# An antibody Fv against Immunity protein 10

The starting design was an antibody Fv modelled against Immunity protein 10 from Alloalcanivorax. Its heavy-chain loops lay across the target's strands and adjoining loops, with the light chain at one flank. All structures and outcomes here were computed, and none was tested experimentally.

Target: MNATRVTFHARSVVLDHPEGFCYLLGFADDPENPERYLVLQRDFEALEAVEEAPGYYLEWCDPEHGGWGGVDTVTQTADALTLTFEAAVGEMLGLRCLTITFDAGGVDDATLSARLERMFRDCGVRLSLL

Starting design: VH: EVQLVESGGGLVKPGGSLKLSCAASGFTIFLFNMSWVRQSPEKRLEWVAEVGRFKNDKYYPDTLTGRFTISRDNAKNTLYLEMTSLRSEDTAMYYCASSVLGIDYWGQGTLVTVSA VL: DIVMTQSPSSLAVSVGEKVTMSCRSSQSLFKEKLNIYFLAWFQQKPGQSPKMLIYWASRRFSGVPDRFTGSGSGTDFTLTISSVQAEDLAVYYCKQSYDGYTFGGGTKLEIK

Backbone model:
Amino acid sequence: MNATRVTFHARSVVLDHPEGFCYLLGFADDPENPERYLVLQRDFEALEAVEEAPGYYLEWCDPEHGGWGGVDTVTQTADALTLTFEAAVGEMLGLRCLTITFDAGGVDDATLSARLERMFRDCGVRLSLL
Amino acid sequence: EVQLVESGGGLVKPGGSLKLSCAASGFTIFLFNMSWVRQSPEKRLEWVAEVGRFKNDKYYPDTLTGRFTISRDNAKNTLYLEMTSLRSEDTAMYYCASSVLGIDYWGQGTLVTVSA
Amino acid sequence: DIVMTQSPSSLAVSVGEKVTMSCRSSQSLFKEKLNIYFLAWFQQKPGQSPKMLIYWASRRFSGVPDRFTGSGSGTDFTLTISSVQAEDLAVYYCKQSYDGYTFGGGTKLEIK
């Protein structure tokens, strides 16, 4: 198993919740031609409150690596975000630990913290947020 | 408010060319699959192009390959469709759409009429 | 290409009646890795663009009334309107997004 620790600098950070779509968090090294990216997505099922929610979708660098859940911990620090993964998902992704860095002041800490809490609510993810 | 606004349609003669635009607001197109779908006068819906969020891969149905080109400008939050060698059967309302995991939002459309 | 077949092509009902329409695909729309049926239903009212009603075969899109129910699996899917309202006058399309996109021919709903 060749799981690694990866750090990349995000030149694009997307914190979107388009009406009628979903909650979306996107981090990419290059917004025009990304080599490294993480996408987290959660539909608006909480607003419907009718059916079992599928949780959050996670995609690292490749749609073939997309799937439901798999994050173990999330730690937010000033200008950085670090994720660890459950063993099976980490093995599939080849990724033990992911650190995403941002330009100083490039992401509002309170906004990102609120979006992470909403993304991972009731999904068993251990959060250490600002 | 989420909006996709198509423009650039019009009347064109067979063999001609058009470039359609789709301006997005209220969300960032970068991390969405973006597509063009057309609706014929007979109300038949047909997918004509898609650009994926990962590596900007572009996809077309076999019958349209070589005549239509999809592209996007993430800085302008705008999607494009360049159409060449237009034929009368290309007459349709052209819709811009964004999609993630099969969940779609569509614009209002722009009409293309190909007539002698 | 995946062929999508809708039936009936049209129907007319009175307000308050139940409507059922079907959509059949030429192959399964289930992606096992994601546990999703890539089948959606759209409503197109006169003079409007198509709008999503149902995604993943059975999930209602935000704001869609609960009288609209999607069901089915594999290759056979159904849209049900439990008590038709006057504003439901529209053409209803199914769409697969399993491999590319293809659409059914539509079911036109008219109000008597």
């Amino acid at each position: 198993m060749n799981a690694t620790r990866v750090t990349f600098h995000a030149r694009s950070v997307v914190l979107d919740h388009p009406e009628g779509f979903c909650y979306l968090l996107g981090f990419a090294d290059d917004p025009e031609n990304p080599e490294r990216y993480l996408v987290l997505q959660r539909d608006f099922e909480a607003l419907e409150a009718v059916e079992e929610a599928p949780g959050y979708y996670l995609e690292w660098c490749d749609p073939e690596h997309g799937g439901w859940g798999g994050v173990d911990t999330v730690t937010q620090t000033a200008d950085a975000l670090t994720l660890t993964f459950e063993a099976a998902v980490g093995e599939m992704l080849g990724l033990r630990c992911l650190t995403i860095t941002f330009d100083a002041g490039g992401v509002d800490d309170a906004t990102l913290s609120a979006r992470l809490e909403r993304m991972f609510r009731d999904c068993g993810v251990r959060l250490s947020l600002l | 408010e989420v909006q996709l606004v198509e423009s650039g349609g019009g009347l064109v003669k067979p063999g001609g060319s058009l470039k359609l635009s789709c301006a997005a607001s209220g969300f960032t197109i970068f991390l969405f699959n973006m597509s063009w779908v057309r609706q014929s006068p007979e109300k038949r819906l047909e997918w004509v192009a898609e650009v994926g969020r990962f590596k900007n891969d572009k996809y077309y149905p076999d019958t349209l390959t070589g005549r239509f080109t999809i592209s996007r400008d993430n800085a302008k939050n705008t999607l494009y469709l360049e159409m060449t060698s237009l034929r009368s059967e290309d007459t349709a309302m052209y819709y811009c759409a964004s999609s993630v995991l099969g969940i779609d939002y569509w614009g209002q459309g722009t009409l293309v009429t190909v007539s002698a | 290409d995946i062929v999508m077949t809708q039936s009936p092509s049209s129907l007319a009902v009175s307000v308050g009646e139940k409507v059922t329409m079907s959509c059949r695909s030429s192959q399964s729309l289930f992606k096992e890795k994601l546990n999703i049926y890539f089948l959606a239903w759209f409503q197109q009212k006169p003079g409007q663009s198509p709008k999503m009603l149902i995604y993943w075969a059975s999930r209602r899109f935000s704001g869609v009334p609960d009288r609209f129910t999607g069901s089915g699996s594999g290759t056979d899917f159904t849209l049900t309107i439990s008590s038709v309202q006057a504003e439901d006058l529209a053409v209803y399309y199914c769409k697969q997004s399993y491999d590319g996109y293809t659409f059914g021919g539509g079911t036109k709903l008219e109000i008597k």

Numbering is sequential along each chain. Each variant was compared with the template, the best design up to that point.

## CDR-H2 and the flanking loops

The bottom line on heavy-chain F54Y was essentially unchanged predicted binding. The phenylalanine had packed against target Y37, C61, D62 and P63, while tyrosine kept only Y37. A new hydrogen bond from light-chain R59 to the target E52 backbone may have compensated. The template was retained.

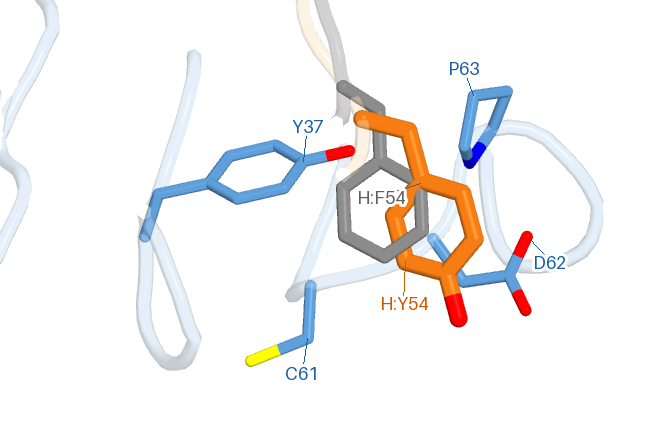
Heavy-chain F54Y, with the old side chain gray, the new one orange, and target Y37, C61, D62 and P63 blue. Here and below, any dashes link polar atoms that lie close in one sampled model; a bond that most other predictions lack is treated as absent in the text.

Heavy-chain Y105F + light-chain L34M appeared to impair modelled binding. Heavy-chain residue 105 moved from target F21 to E19, and the methionine added packing against target Y57. Heavy-chain T28 also lost its hold on target V14 and D16. Neither mutation could be blamed individually, and neither was kept.

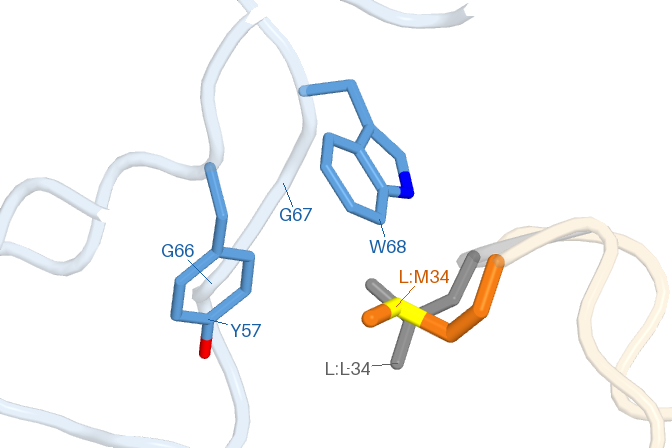
Light-chain L34M beside target Y57, G66, G67 and W68.

## CDR-H1 and the target's strands

The predicted verdict on heavy-chain L31K was strongly detrimental. Leucine had rested on target V14, G26 and V39, whereas the variant could not be placed reliably. Burying a charge against this nonpolar patch was probably too costly.

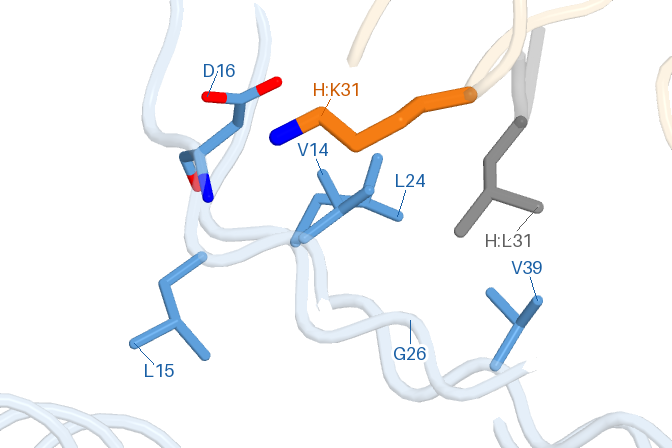
Heavy-chain L31K, laid onto the template's pose, near target V14, L24, G26 and V39.

With heavy-chain F30K + K55R, predicted binding went down sharply. In the template, F30 sat against target A28, P31 and P34, and heavy-chain K55 only grazed that proline at 34. No dependable binding mode emerged. Lysine on a hydrophobic surface was a plausible cause, though the paired mutation left this unresolved.

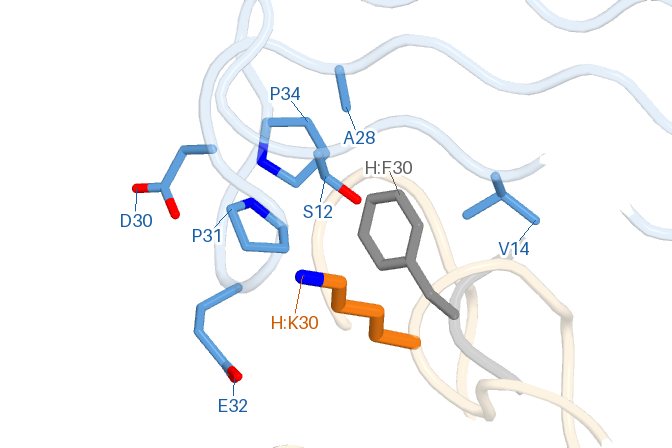
Heavy-chain F30K, superimposed on the template's pose, near target A28, P31 and P34.

My read on heavy-chain F30M was a large gain in predicted affinity. Methionine kept target A28 and P31 and exchanged P34 for S12. Nearby, heavy-chain F54 reached target A28, while heavy-chain R53 and K55 formed hydrogen bonds to target Q41 and the C61 backbone, respectively. A flexible nonpolar side chain may have let the neighbouring loop settle. This variant became the template.

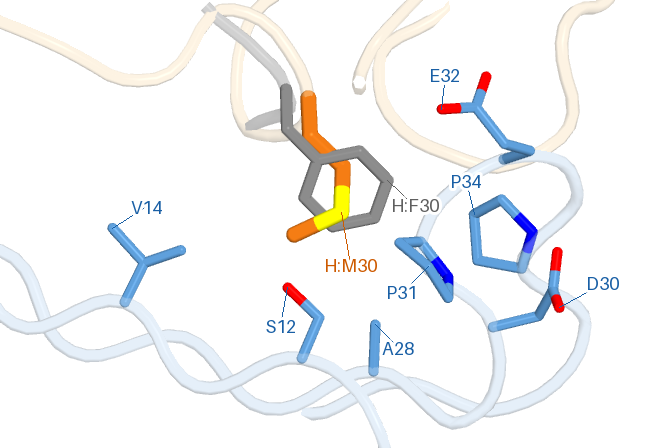
Heavy-chain F30M among target S12, A28, P31 and P34.

## CDR-H2 and its surroundings

For heavy-chain R53G, the bottom line was much poorer predicted binding. Arginine had hydrogen-bonded to target Q41, but glycine held no consistent contact, and heavy-chain N74 lost its backbone bond to target E32. Removing the long side chain probably cost an anchor and loosened the loop.

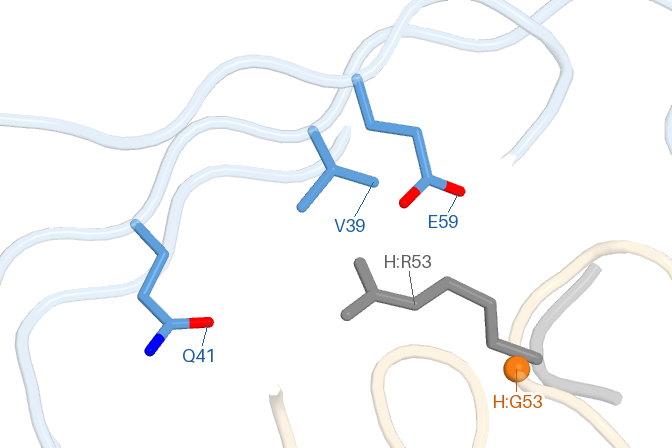
Heavy-chain R53G near target V39, Q41 and E59.

Heavy-chain N56D + light-chain L34M appeared to weaken modelled binding severely. Asparagine had hydrogen-bonded to target N33 and the E32 backbone; aspartate merely brushed N33. The methionine packed against target Y57 and W68 but lacked leucine's backbone bond to W68. Both sites lost hydrogen bonds, so this variant could not apportion the damage.

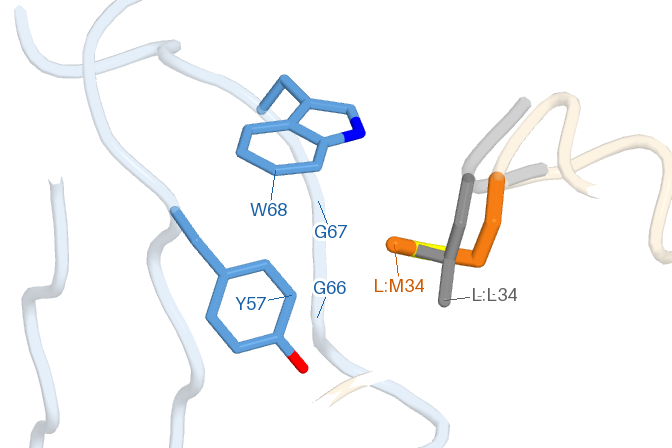
Light-chain L34M next to target Y57, G66, G67 and W68.

Heavy-chain F54Y, now on the M30 template, was judged detrimental to predicted binding. Tyrosine preserved packing against target A28, P34, Y37 and V39 and added a hydrogen bond to the target F27 backbone. However, the bonds from heavy-chain R53 to target Q41 and heavy-chain N74 to target E32 disappeared. Accommodating the hydroxyl may have displaced them, so a mutation tolerated earlier carried a cost in this setting.

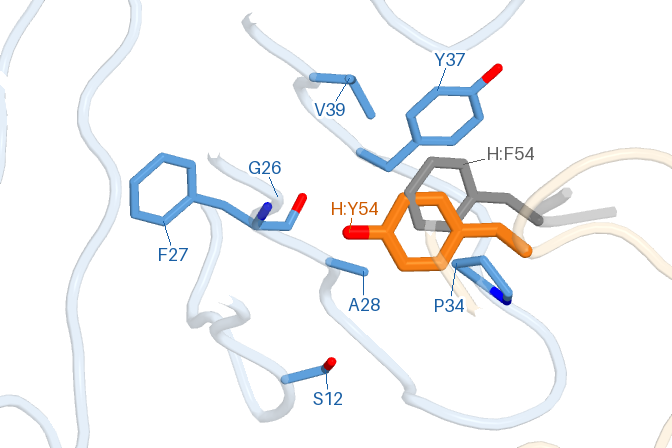
Heavy-chain F54Y with target F27, A28, P34, Y37 and V39.

## Across the heavy-chain loops

With heavy-chain V100I, predicted binding stayed about where it was. Valine had scarcely reached target Q41, while the larger isoleucine packed against it and target L24. Backbone bonds from heavy-chain N74 and A75 to target E32 were lost, perhaps cancelling the benefit. Valine stayed in the template.

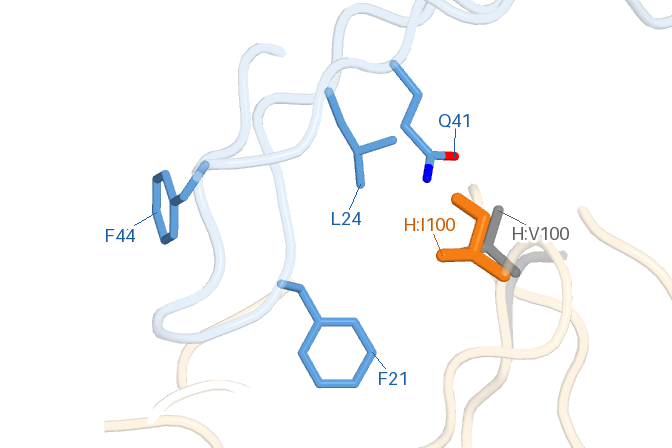
Heavy-chain V100I near target F21, L24, Q41 and F44.

I read heavy-chain G26L as a probable loss in computed affinity. Both residues made only glancing contact with target D16 and P18, and light-chain Y55 lost its packing against target E45. These contacts explained little; the loop may have needed glycine's backbone freedom.

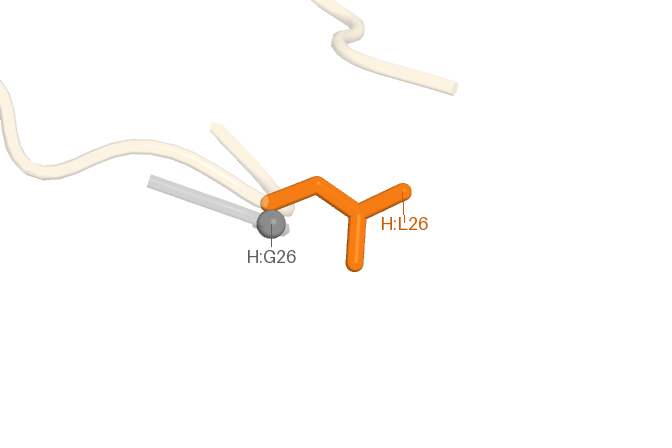
Heavy-chain G26L, with no target residue close enough to be drawn.

Heavy-chain F54M came down to improved predicted binding. Methionine covered the same target residues as phenylalanine, A28, P34, Y37 and V39, and light-chain S62 gained packing against target G20. The local contacts did not explain the gain, although a flexible chain may have fitted better than a rigid ring. The mutation joined M30 in the template.

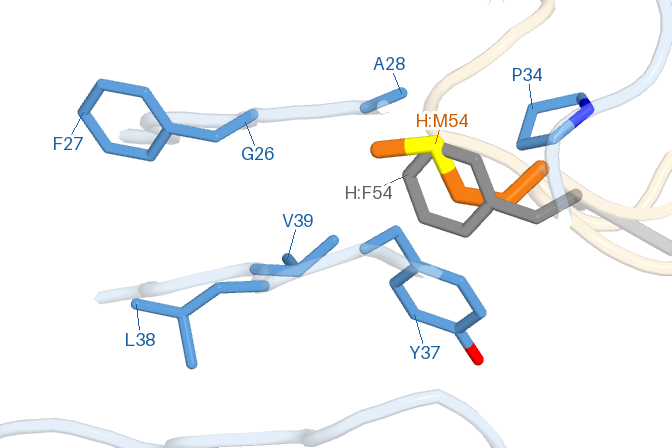
Heavy-chain F54M against target A28, P34, Y37 and V39.

Heavy-chain L31G + M54N appeared to impair predicted binding greatly. Glycine gave up leucine's packing on target V14 and L24, and asparagine replaced methionine's broad packing with a hydrogen bond to the target P34 backbone. Heavy-chain M30 shifted toward target V14 and G26, while heavy-chain K55 left target E35 and Y37. Lost hydrophobic coverage was the likely cause, though each site's share was unknown.

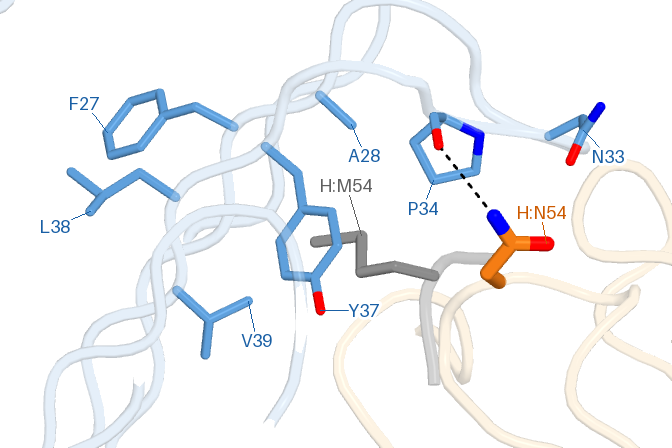
Heavy-chain M54N near target A28, P34, Y37 and V39.

## CDR-H3 and CDR-H2

The computed verdict on heavy-chain V100T + I103R was beneficial. Threonine, similar in size to valine, packed against target F21 and Q41 and hydrogen-bonded to Q41, which heavy-chain R53 released. Isoleucine had lain against target F21 and F44; arginine kept the F21 packing, bonded to that residue's backbone and formed a salt bridge with target D43. Both seemed suited to a site mixing aromatic and polar groups, but neither was tested alone. Both entered the template.

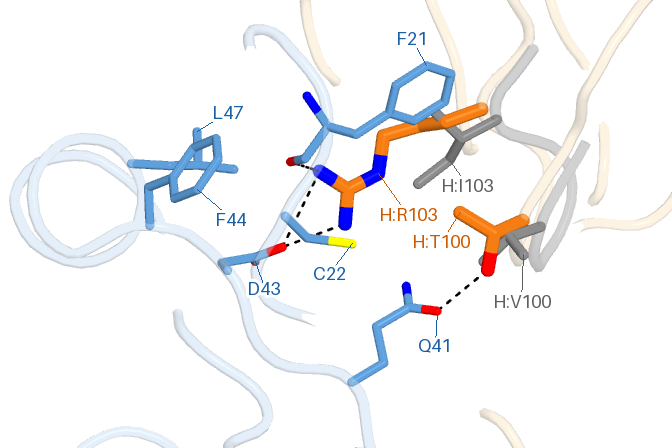
Heavy-chain V100T + I103R with target F21, Q41, D43 and F44.

With heavy-chain M54F + R103K, predicted binding went down. Lysine reproduced arginine's contacts with target F21 and D43, while phenylalanine traded target G26 for A28 and P34. Heavy-chain N56 and N74 lost their bonds to the target E32 backbone. The result agreed with the earlier preference for methionine, although lysine could also have contributed. The template stood.

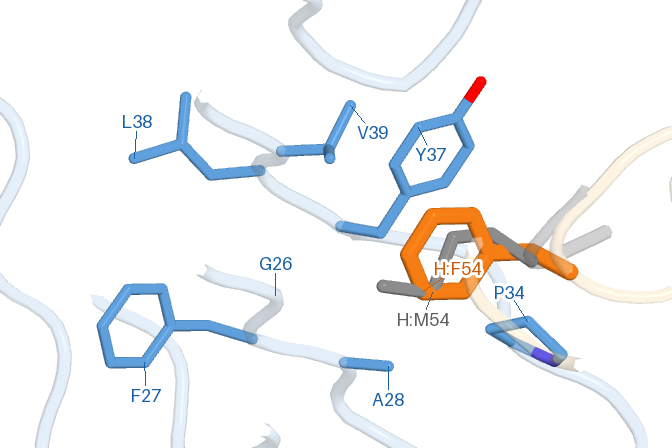
Heavy-chain M54F among target G26, A28, P34, Y37 and V39.

My read on heavy-chain N56D alone was a large loss in predicted affinity. The hydrogen bonds to target N33 and the E32 backbone vanished, leaving no stable contact. Aspartate cannot donate a hydrogen bond as asparagine's amide does, and its charge was probably unwelcome beside target E32. This mutation could therefore have accounted for the earlier loss when paired with light-chain L34M. It was discarded.

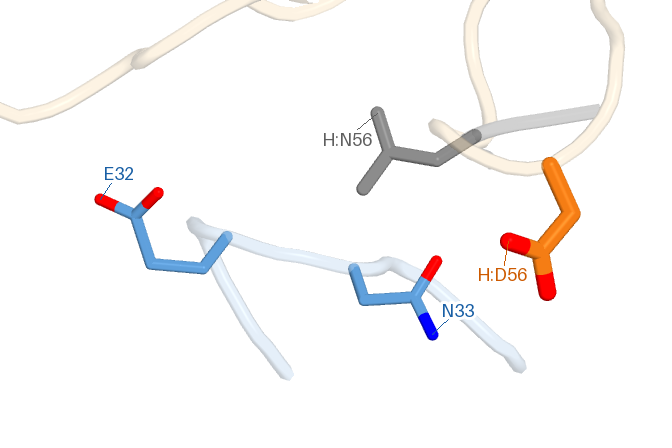
Heavy-chain N56D beside target E32 and N33.

## The assembled interface

The best design carried heavy-chain F30M + F54M + V100T + I103R. It had a confidently modelled interface and was predicted to bind far better than the start.

Final design: VH: EVQLVESGGGLVKPGGSLKLSCAASGFTIMLFNMSWVRQSPEKRLEWVAEVGRMKNDKYYPDTLTGRFTISRDNAKNTLYLEMTSLRSEDTAMYYCASSTLGRDYWGQGTLVTVSA VL: DIVMTQSPSSLAVSVGEKVTMSCRSSQSLFKEKLNIYFLAWFQQKPGQSPKMLIYWASRRFSGVPDRFTGSGSGTDFTLTISSVQAEDLAVYYCKQSYDGYTFGGGTKLEIK

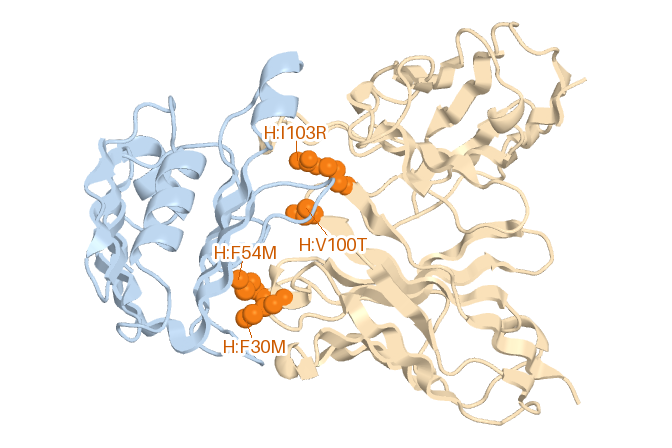
The final complex, with the target pale blue, the binder pale orange and the side chains differing from the start as orange spheres.

The predictions favored nonpolar coverage of the target surface around V14, L24, P31, Y37 and V39, supplied by leucine at heavy-chain 31 and methionines at heavy-chain 30 and 54. Around that patch, they favored matched polar partners: heavy-chain R53 reaching target E59, heavy-chain N56 bonding to target E32 and N33, and the heavy-chain T100 and R103 pair engaging target F21, Q41 and D43.

They disfavored lysine at heavy-chain 31, glycine at 53, aspartate at 56 and leucine in place of glycine at 26. Once M30 was present, aromatic rings at heavy-chain 54 also fared less well than methionine. Lysine at heavy-chain 30 and small or polar replacements at 31 and 54 looked risky too, though that evidence came from paired mutations.